# Shaping a nanobody against a single-stranded DNA-binding protein

A phenylalanine on a β-strand marked this site on a single-stranded DNA-binding protein from the Cyanobacteriota/Melainabacteria group. Near it lay a methionine, a short turn and a helix bearing two glutamates. All structures and effects on binding described here came from computational prediction, not from experiments.

Target sequence: MANLNKIILVGNLTADPEMRFTVDGSAVTKYRLAVQRPPKSDGGESGVDFIPIVTFGRLAEISGEYLKKGKTVLVEGRIQVRSYTTTEGQSKWATEVIANVMRMLDKKGMEETPSGSEKATEAAGAGSAVDLDSEDALYDDIPF

Starting nanobody: EVQLVESGGGLVQAGGSLRLSCVASGIRITRPIMAWYRQPPGNERDWVATIFSKYIQYADSVKGRFTVSRDNAKNTLYLQMNSLEPEDTATYYCWDNRNKIWGQGTLVTVSS

Backbone model:
Amino acid sequence: MANLNKIILVGNLTADPEMRFTVDGSAVTKYRLAVQRPPKSDGGESGVDFIPIVTFGRLAEISGEYLKKGKTVLVEGRIQVRSYTTTEGQSKWATEVIANVMRMLDKKGMEETPSGSEKATEAAGAGSAVDLDSEDALYDDIPF
Amino acid sequence: EVQLVESGGGLVQAGGSLRLSCVASGIRITRPIMAWYRQPPGNERDWVATIFSKYIQYADSVKGRFTVSRDNAKNTLYLQMNSLEPEDTATYYCWDNRNKIWGQGTLVTVSS
Repeated sequence: MANLNKIILVGNLTADPEMRFTVDGSAVTKYRLAVQRPPKSDGGESGVDFIPIVTFGRLAEISGEYLKKGKTVLVEGRIQVRSYTTTEGQSKWATEVIANVMRMLDKKGMEETPSGSEKATEAAGAGSAVDLDSEDALYDDIPF
Repeated sequence: EVQLVESGGGLVQAGGSLRLSCVASGIRITRPIMAWYRQPPGNERDWVATIFSKYIQYADSVKGRFTVSRDNAKNTLYLQMNSLEPEDTATYYCWDNRNKIWGQGTLVTVSS
């Protein structure tokens, strides 16, 4: 089956990341990126999108250890949309980016990492998309 | 060659305190994700607490009563257990998530 789910973002952290751990001890790190929308043609202010980012494993450890409010990062990953029903019976949707690539773009935090070597996160995970799906399932069990 | 050795367990009355230690040899435990687990008699091993860098997370059942810390110079992880309850009776284990190594465990018995 052919499929594609890919997103690439550059933005700034709105706050320090939060970190939790799965039952098998793997890290999960969450943060939110502020990504500015294109300028309006009439000269009005452009809006900002606040995009939730989730990452797992070694990338989560690195992200939680080194990222802080205001850092500029490039993120690659996939969009995950979850639906749920509130206790009042309303259908709601939650959209998150499951990141498998993170590159700090600030002068101090910039790394020489080819695009394919955040593949090192995939290679370190040895499972790339499969490992991410597994940790994603465990993520649903973690209270944040 | 690589070992985690827990100590500090014993018999204590409810409301008492104990401090467990996990000393590592052959590896450094100051950087990886480290955890405490416990296994009550006749039950499965339960997660107690995890520490990584500045992040510490506790199971709800021990939050506010137990404190994890470590001493980098001594390569040692600690679990300070206060206000112990009989339900805390278990063998306590240190876990190194990077190397996938368990310690041998130290028994804690809390009497009523």

Residues are numbered sequentially along each chain, not by an antibody scheme, and every swap was made in the binder. At the start, binder residues I33 (CDR1) and T50, F52, Y55 and Q57 (CDR2) surrounded the target's F21. In CDR3, N97 touched target G25 and R98 paired with target E61.

## 1. I33F

With I33F in CDR1, predicted affinity was lower than for the starting design. The phenylalanine lay against target F21 and E61, as isoleucine had, but the binder shifted. Its R31 gained a salt bridge to target E65 and a hydrogen bond to target Y66, while its N97 lost hold of target G25. The larger ring may have fitted only by displacing the binder.

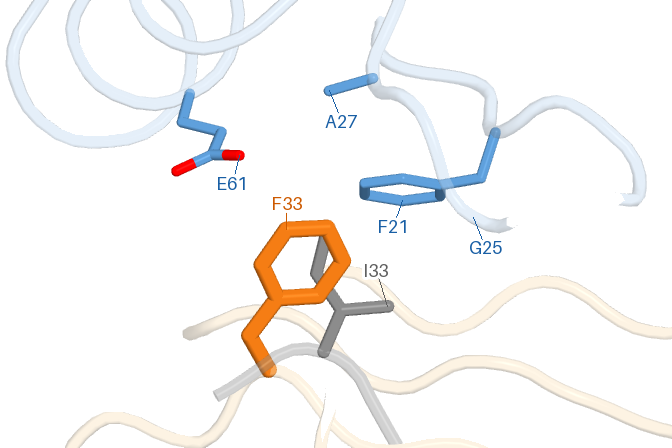
I33F near target F21, G25, A27 and E61, with the old side chain gray, the new one orange and target residues blue. Each close-up shows one of several predicted models, with close polar atoms joined by dashes; the text counts only contacts that most of the models share.

## 2. I33E and N97H

Combining I33E with N97H was expected to reduce affinity sharply. Originally, I33 had touched target F21 and E61, and N97 had hydrogen-bonded to the backbone of target G25. The variant could not be placed reliably. A carboxylate beside E61 might have been repelled, but neither swap was tested alone.

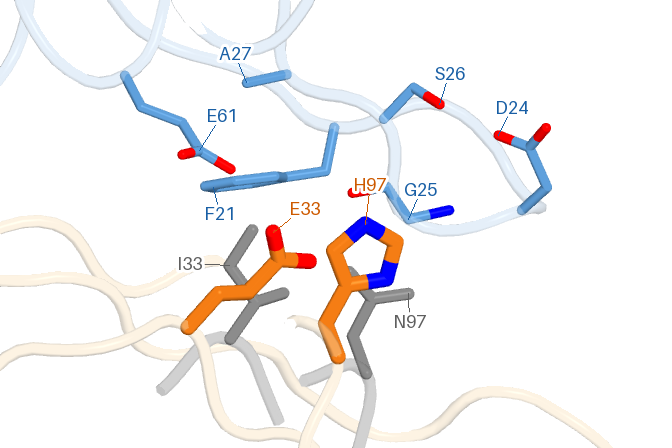
I33E and N97H with target F21, G25, S26 and E61.

## 3. I33T and T50R

The variant carrying I33T and T50R was expected to be a weaker binder. Both original residues had rested on target F21, and the new binding geometry was uncertain. Threonine offered less nonpolar surface and arginine added bulk and charge, so either could have disturbed the packing around the ring.

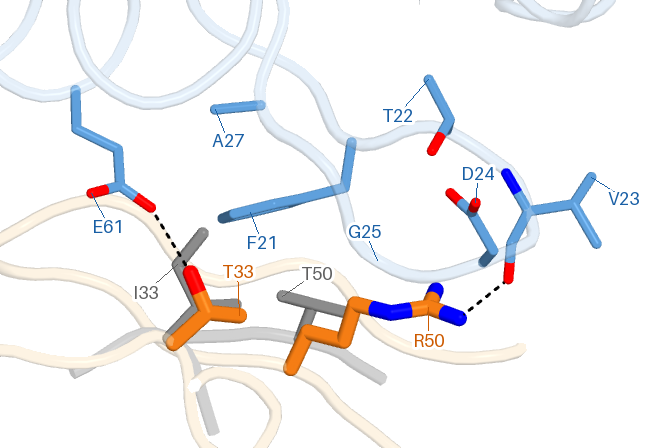
I33T and T50R with target F21, V23, D24 and E61.

## 4. N97K and R98D

Computed binding went up with the CDR3 swaps N97K and R98D. The binder moved, and K97 traded asparagine's hydrogen bond for packing against target G25 and S26, while binder W95 also reached G25. R98 had attracted target E61 but sat near the like charge of target R58. D98 reversed this, pairing with R58 while lying close to E61.

Broader contact with the turn may have helped, although the two swaps shared the result. Both were carried forward in the best design so far.

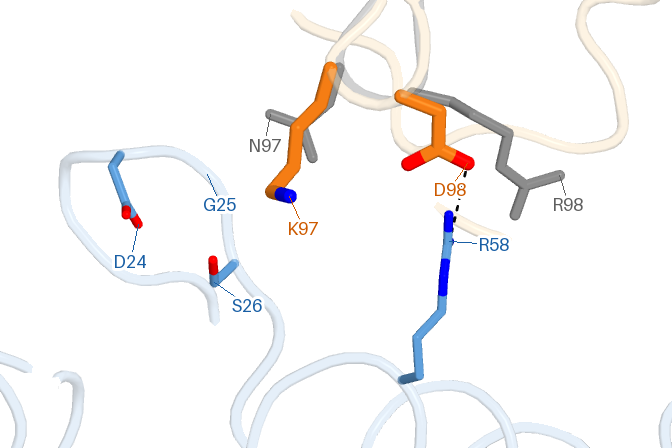
N97K and R98D with target D24, G25, S26 and R58, the old binder laid onto the new pose.

## 5. T50L

T50L in CDR2 was expected to reduce affinity relative to the new best design. Leucine kept threonine's contact with target F21. Binder Y37 gained a hydrogen bond to the backbone of target V23 and W95 reached target D24, but K97 lost target S26. The space beside F21 perhaps suited a smaller side chain.

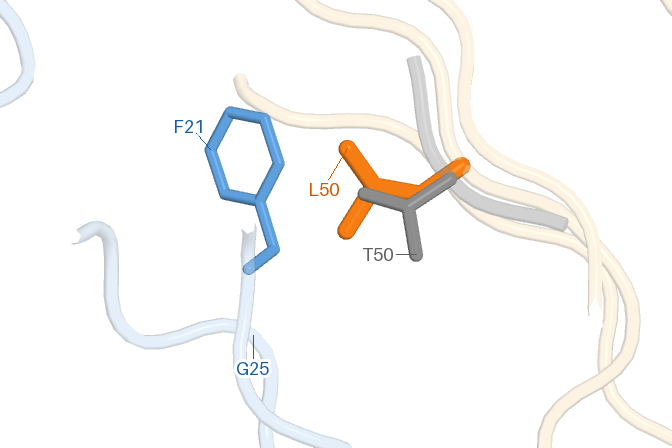
T50L with target F21 and G25.

## 6. F52W

Predicted affinity was far lower after F52W in CDR2. The phenylalanine had bridged target M19, F21 and E61, whereas tryptophan yielded no dependable model of the complex. Its double ring was probably too large for the space between strand and helix.

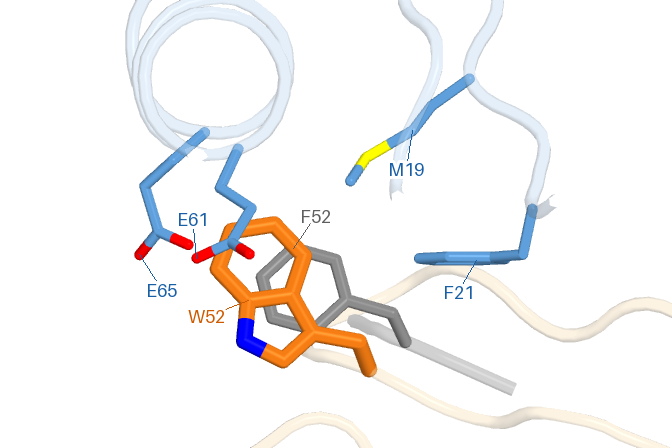
F52W with target M19, F21, E61 and E65.

## 7. D98M

D98M left computed binding about the same, and the aspartate was retained. Methionine made no lasting contact, giving up both the salt bridge to target R58 and the repulsion from target E61. Those effects may have roughly cancelled. This suggested that the R58 salt bridge was not the main source of the gain in variant 4.

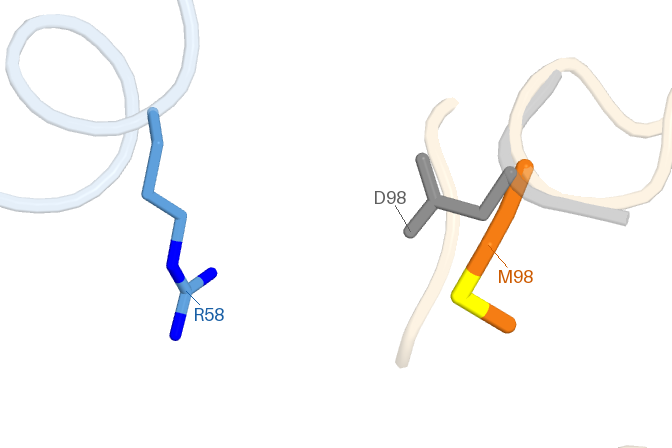
D98M with target R58.

## 8. T50S and I51Q

Together, T50S and I51Q in CDR2 made little difference to predicted affinity, and neither was kept. Serine preserved the contact with target F21, and Q51 grazed that ring where isoleucine had made no regular contact. Binder I33 also reached target S26, and Y55 reached target E18. In this pairing, threonine's methyl group appeared dispensable.

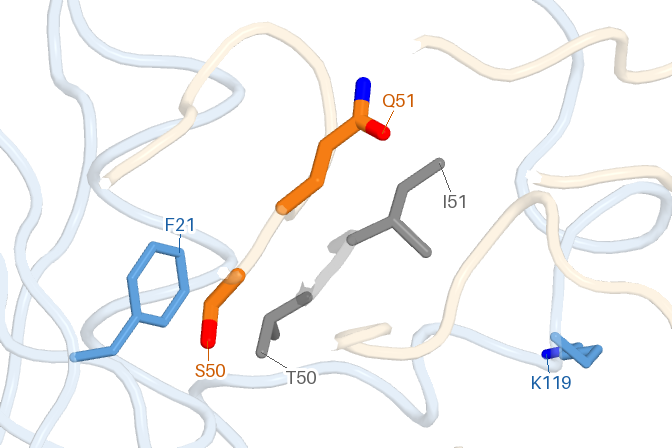
T50S and I51Q with target F21 and K119.

## 9. S53G and D98G

Computed binding went down steeply with S53G in CDR2 and D98G in CDR3. S53 had only brushed target E65, D98 had paired with target R58, and neither glycine held a contact. Binder Y37 and W95 gained contacts with target V23 and D24, respectively.

Since D98M had been tolerated, the lost salt bridge seemed an insufficient explanation. Glycine frees the backbone, so either swap or both may have loosened a binding loop.

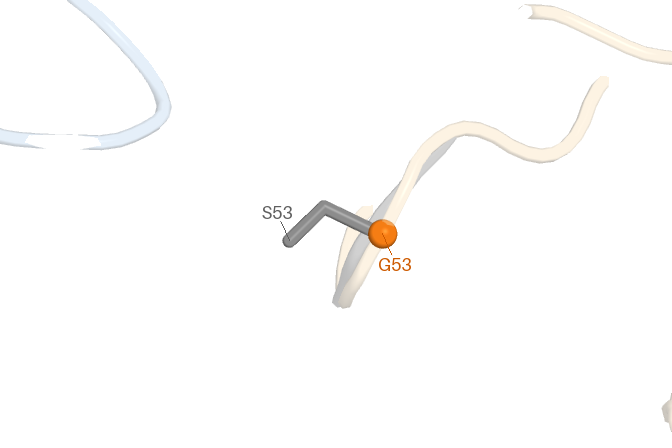
S53G, the old binder laid onto the new pose, with no target residue close enough to draw.

## 10. I51Q

On its own, I51Q was expected to leave affinity essentially unchanged, and it was not adopted. Neither side chain engaged the target consistently. This made it less likely that opposing effects had been hidden in variant 8.

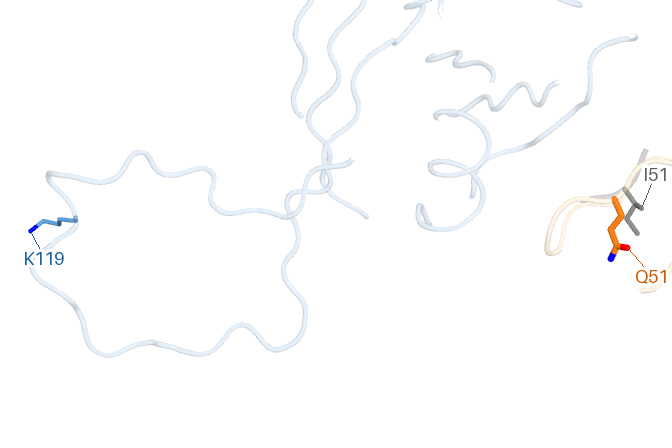
I51Q with target K119.

## 11. Q57M

Q57M in CDR2 was expected to give a weaker binder. Methionine still lay along target R20 and F21, but it lost glutamine's hydrogen bond to the F21 backbone. With similar length and the same packing partners, the missing amide was the likely cause.

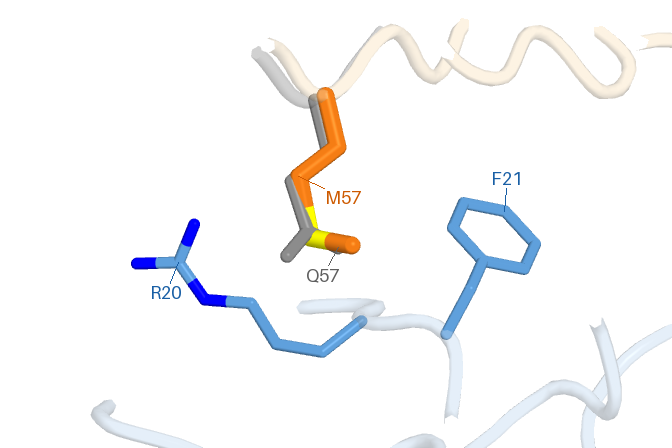
Q57M with target R20 and F21.

## 12. F52L

With F52L, computed binding went down. Leucine reached the same target residues as phenylalanine: M19, F21 and E61. The contacts alone therefore did not explain the loss, but a flat aromatic ring presumably fitted the neighboring sulfur and ring better than a branched chain.

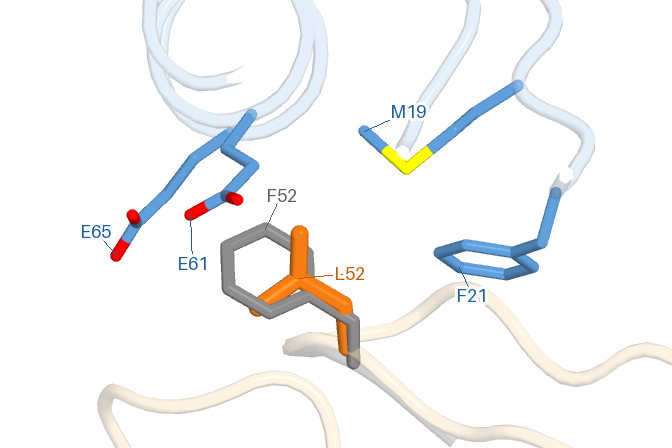
F52L with target M19, F21, E61 and E65.

## 13. F52V

F52V was expected to reduce affinity greatly. Where phenylalanine had spanned target M19, F21 and E61, valine gave no trustworthy binding arrangement. It was probably too short to fill the space. Taken with leucine and tryptophan, this pointed to a narrow preference for size and shape.

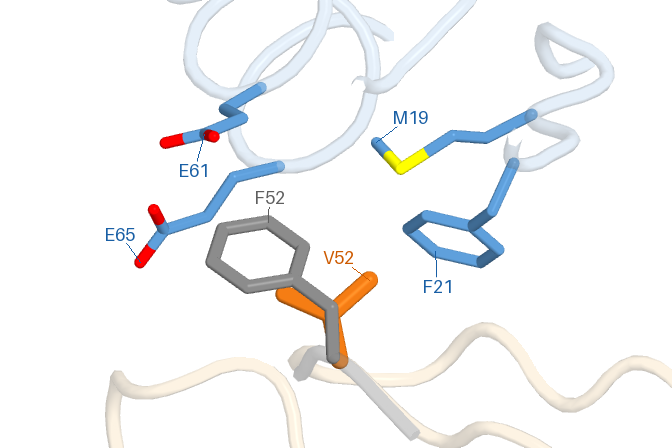
F52V with target M19, F21, E61 and E65.

## 14. Q57W

The Q57W variant was expected to be a much weaker binder. Glutamine had packed along target R20 and F21 and bonded to the F21 backbone, but with tryptophan the binder's position was unresolved. A bulky, rigid ring probably could not reproduce the reach of a slender amide.

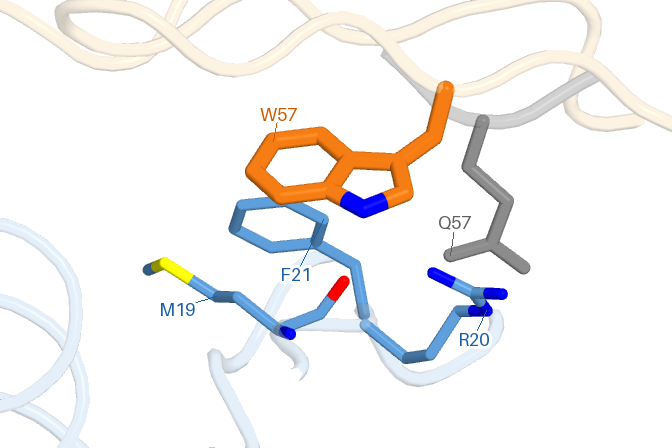
Q57W with target M19, R20 and F21.

## 15. P32H

Predicted affinity was higher with P32H in CDR1, and this variant became the best design so far. Neither proline nor histidine made a persistent target contact. Binder W95 gained target D24, but that contact had also appeared in variants 5 and 9, so it could hardly explain the gain alone. Removing proline's backbone constraint may have let the loop settle better next to I33.

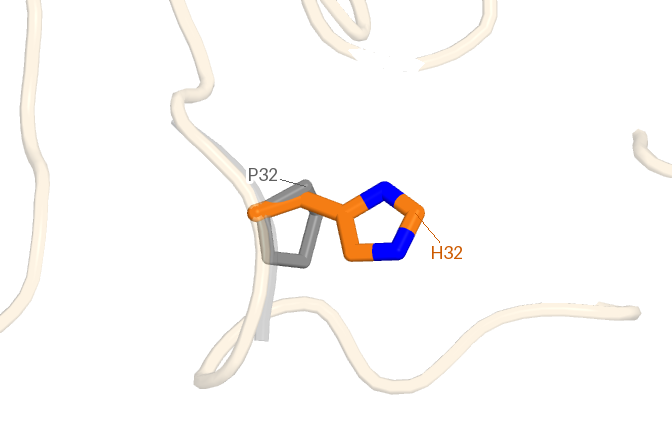
P32H, with no target residue close enough to draw.

## 16. S53R and K97P

Adding S53R and K97P to that design made computed binding go down markedly. S53 had rested against target E65, and arginine added a salt bridge there. P97 kept target G25 but lost S26. Binder W95 also lost target D24 and G25, and F52 lost the contact it had by then made with E65. The new charge pair apparently could not offset the lost packing, though the swaps' separate effects remained unknown.

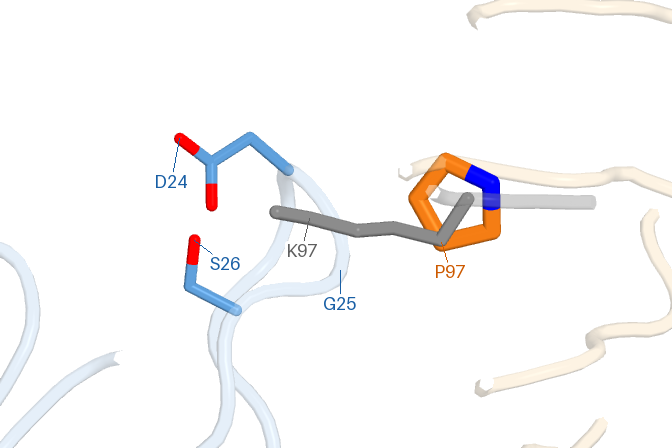
K97P with target D24, G25 and S26.

## 17. F52H and Y55F

Predicted affinity was much lower when F52H was paired with Y55F in CDR2. H52 kept target M19, F21 and E61 but lost E65. F55 still touched target M19 and G64 and added E18, yet lacked tyrosine's hydrogen bond to the G64 backbone. The smaller, more polar ring at 52, the missing hydroxyl at 55, or both could have been responsible.

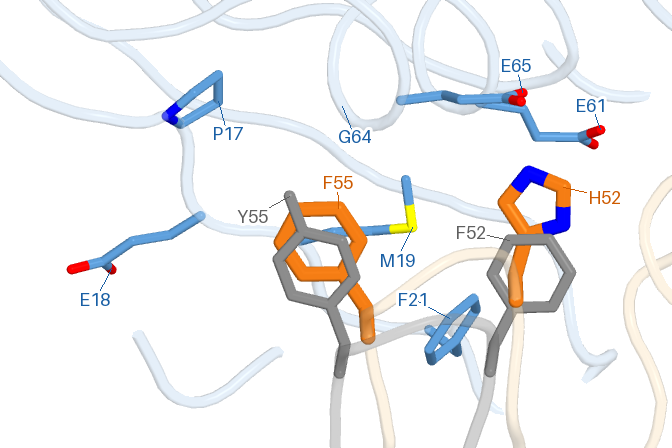
F52H and Y55F with target E18, M19, F21, E61, G64 and E65.

## 18. K97I

K97I was expected to reduce affinity substantially. Isoleucine touched target G25 but not S26, while binder W95 lost target D24 and G25 and F52 lost target E65. These were the same losses as in variant 16, now from a single swap. Lysine's long, flexible chain probably lay along the turn in a way that shorter, stiffer residues could not.

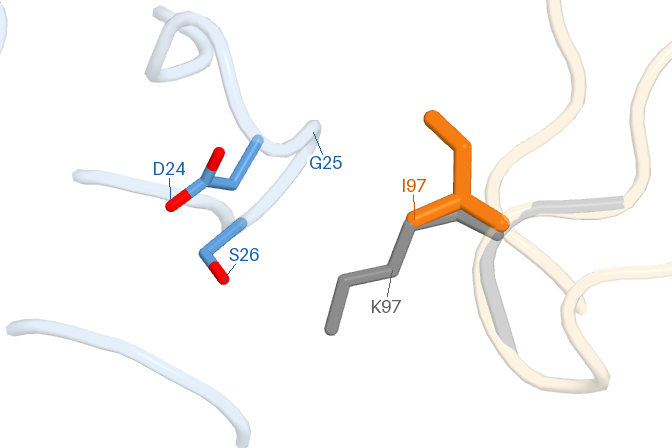
K97I with target D24, G25 and S26.

## What this target wants from a binder

The best design overall was variant 15, carrying P32H, N97K and R98D. It was expected to be a far stronger binder than the start, although its interface was modelled with only moderate confidence.

Final nanobody: EVQLVESGGGLVQAGGSLRLSCVASGIRITRHIMAWYRQPPGNERDWVATIFSKYIQYADSVKGRFTVSRDNAKNTLYLQMNSLEPEDTATYYCWDKDNKIWGQGTLVTVSS

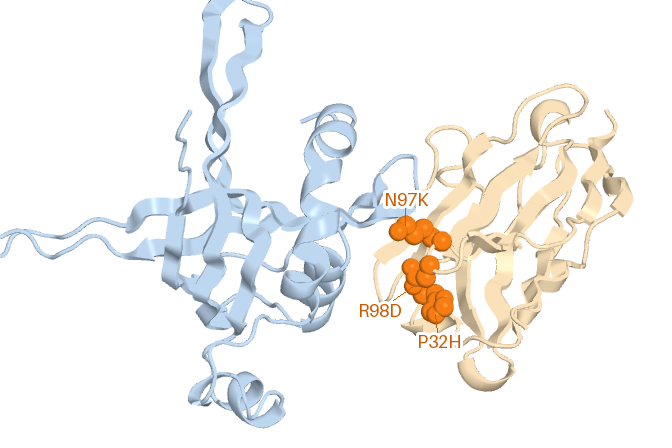
The final complex, with the target pale blue, the binder pale orange and side chains that differ from the start as orange spheres.

The predictions favored a close fit around target F21: isoleucine at binder position 33, a small threonine or serine at 50, and phenylalanine at 52, which also reached target M19, E61 and E65. They favored glutamine at 57 for its bond to the F21 backbone. Y55 bonded to the backbone of target G64, although its role was never tested alone.

At the target's D24–S26 turn, the predictions favored lysine at binder position 97, with W95 alongside. Histidine was preferred to proline at 32, apparently indirectly. Positions 51 and 98 were more tolerant, and the final D98 no longer showed its salt bridge to target R58.

The predictions argued against extra bulk around F21, smaller side chains at 52, loss of the amide at 57, isoleucine at 97 and paired glycines at 53 and 98. New salt bridges did not rescue predicted affinity in variants that lost contact with the turn.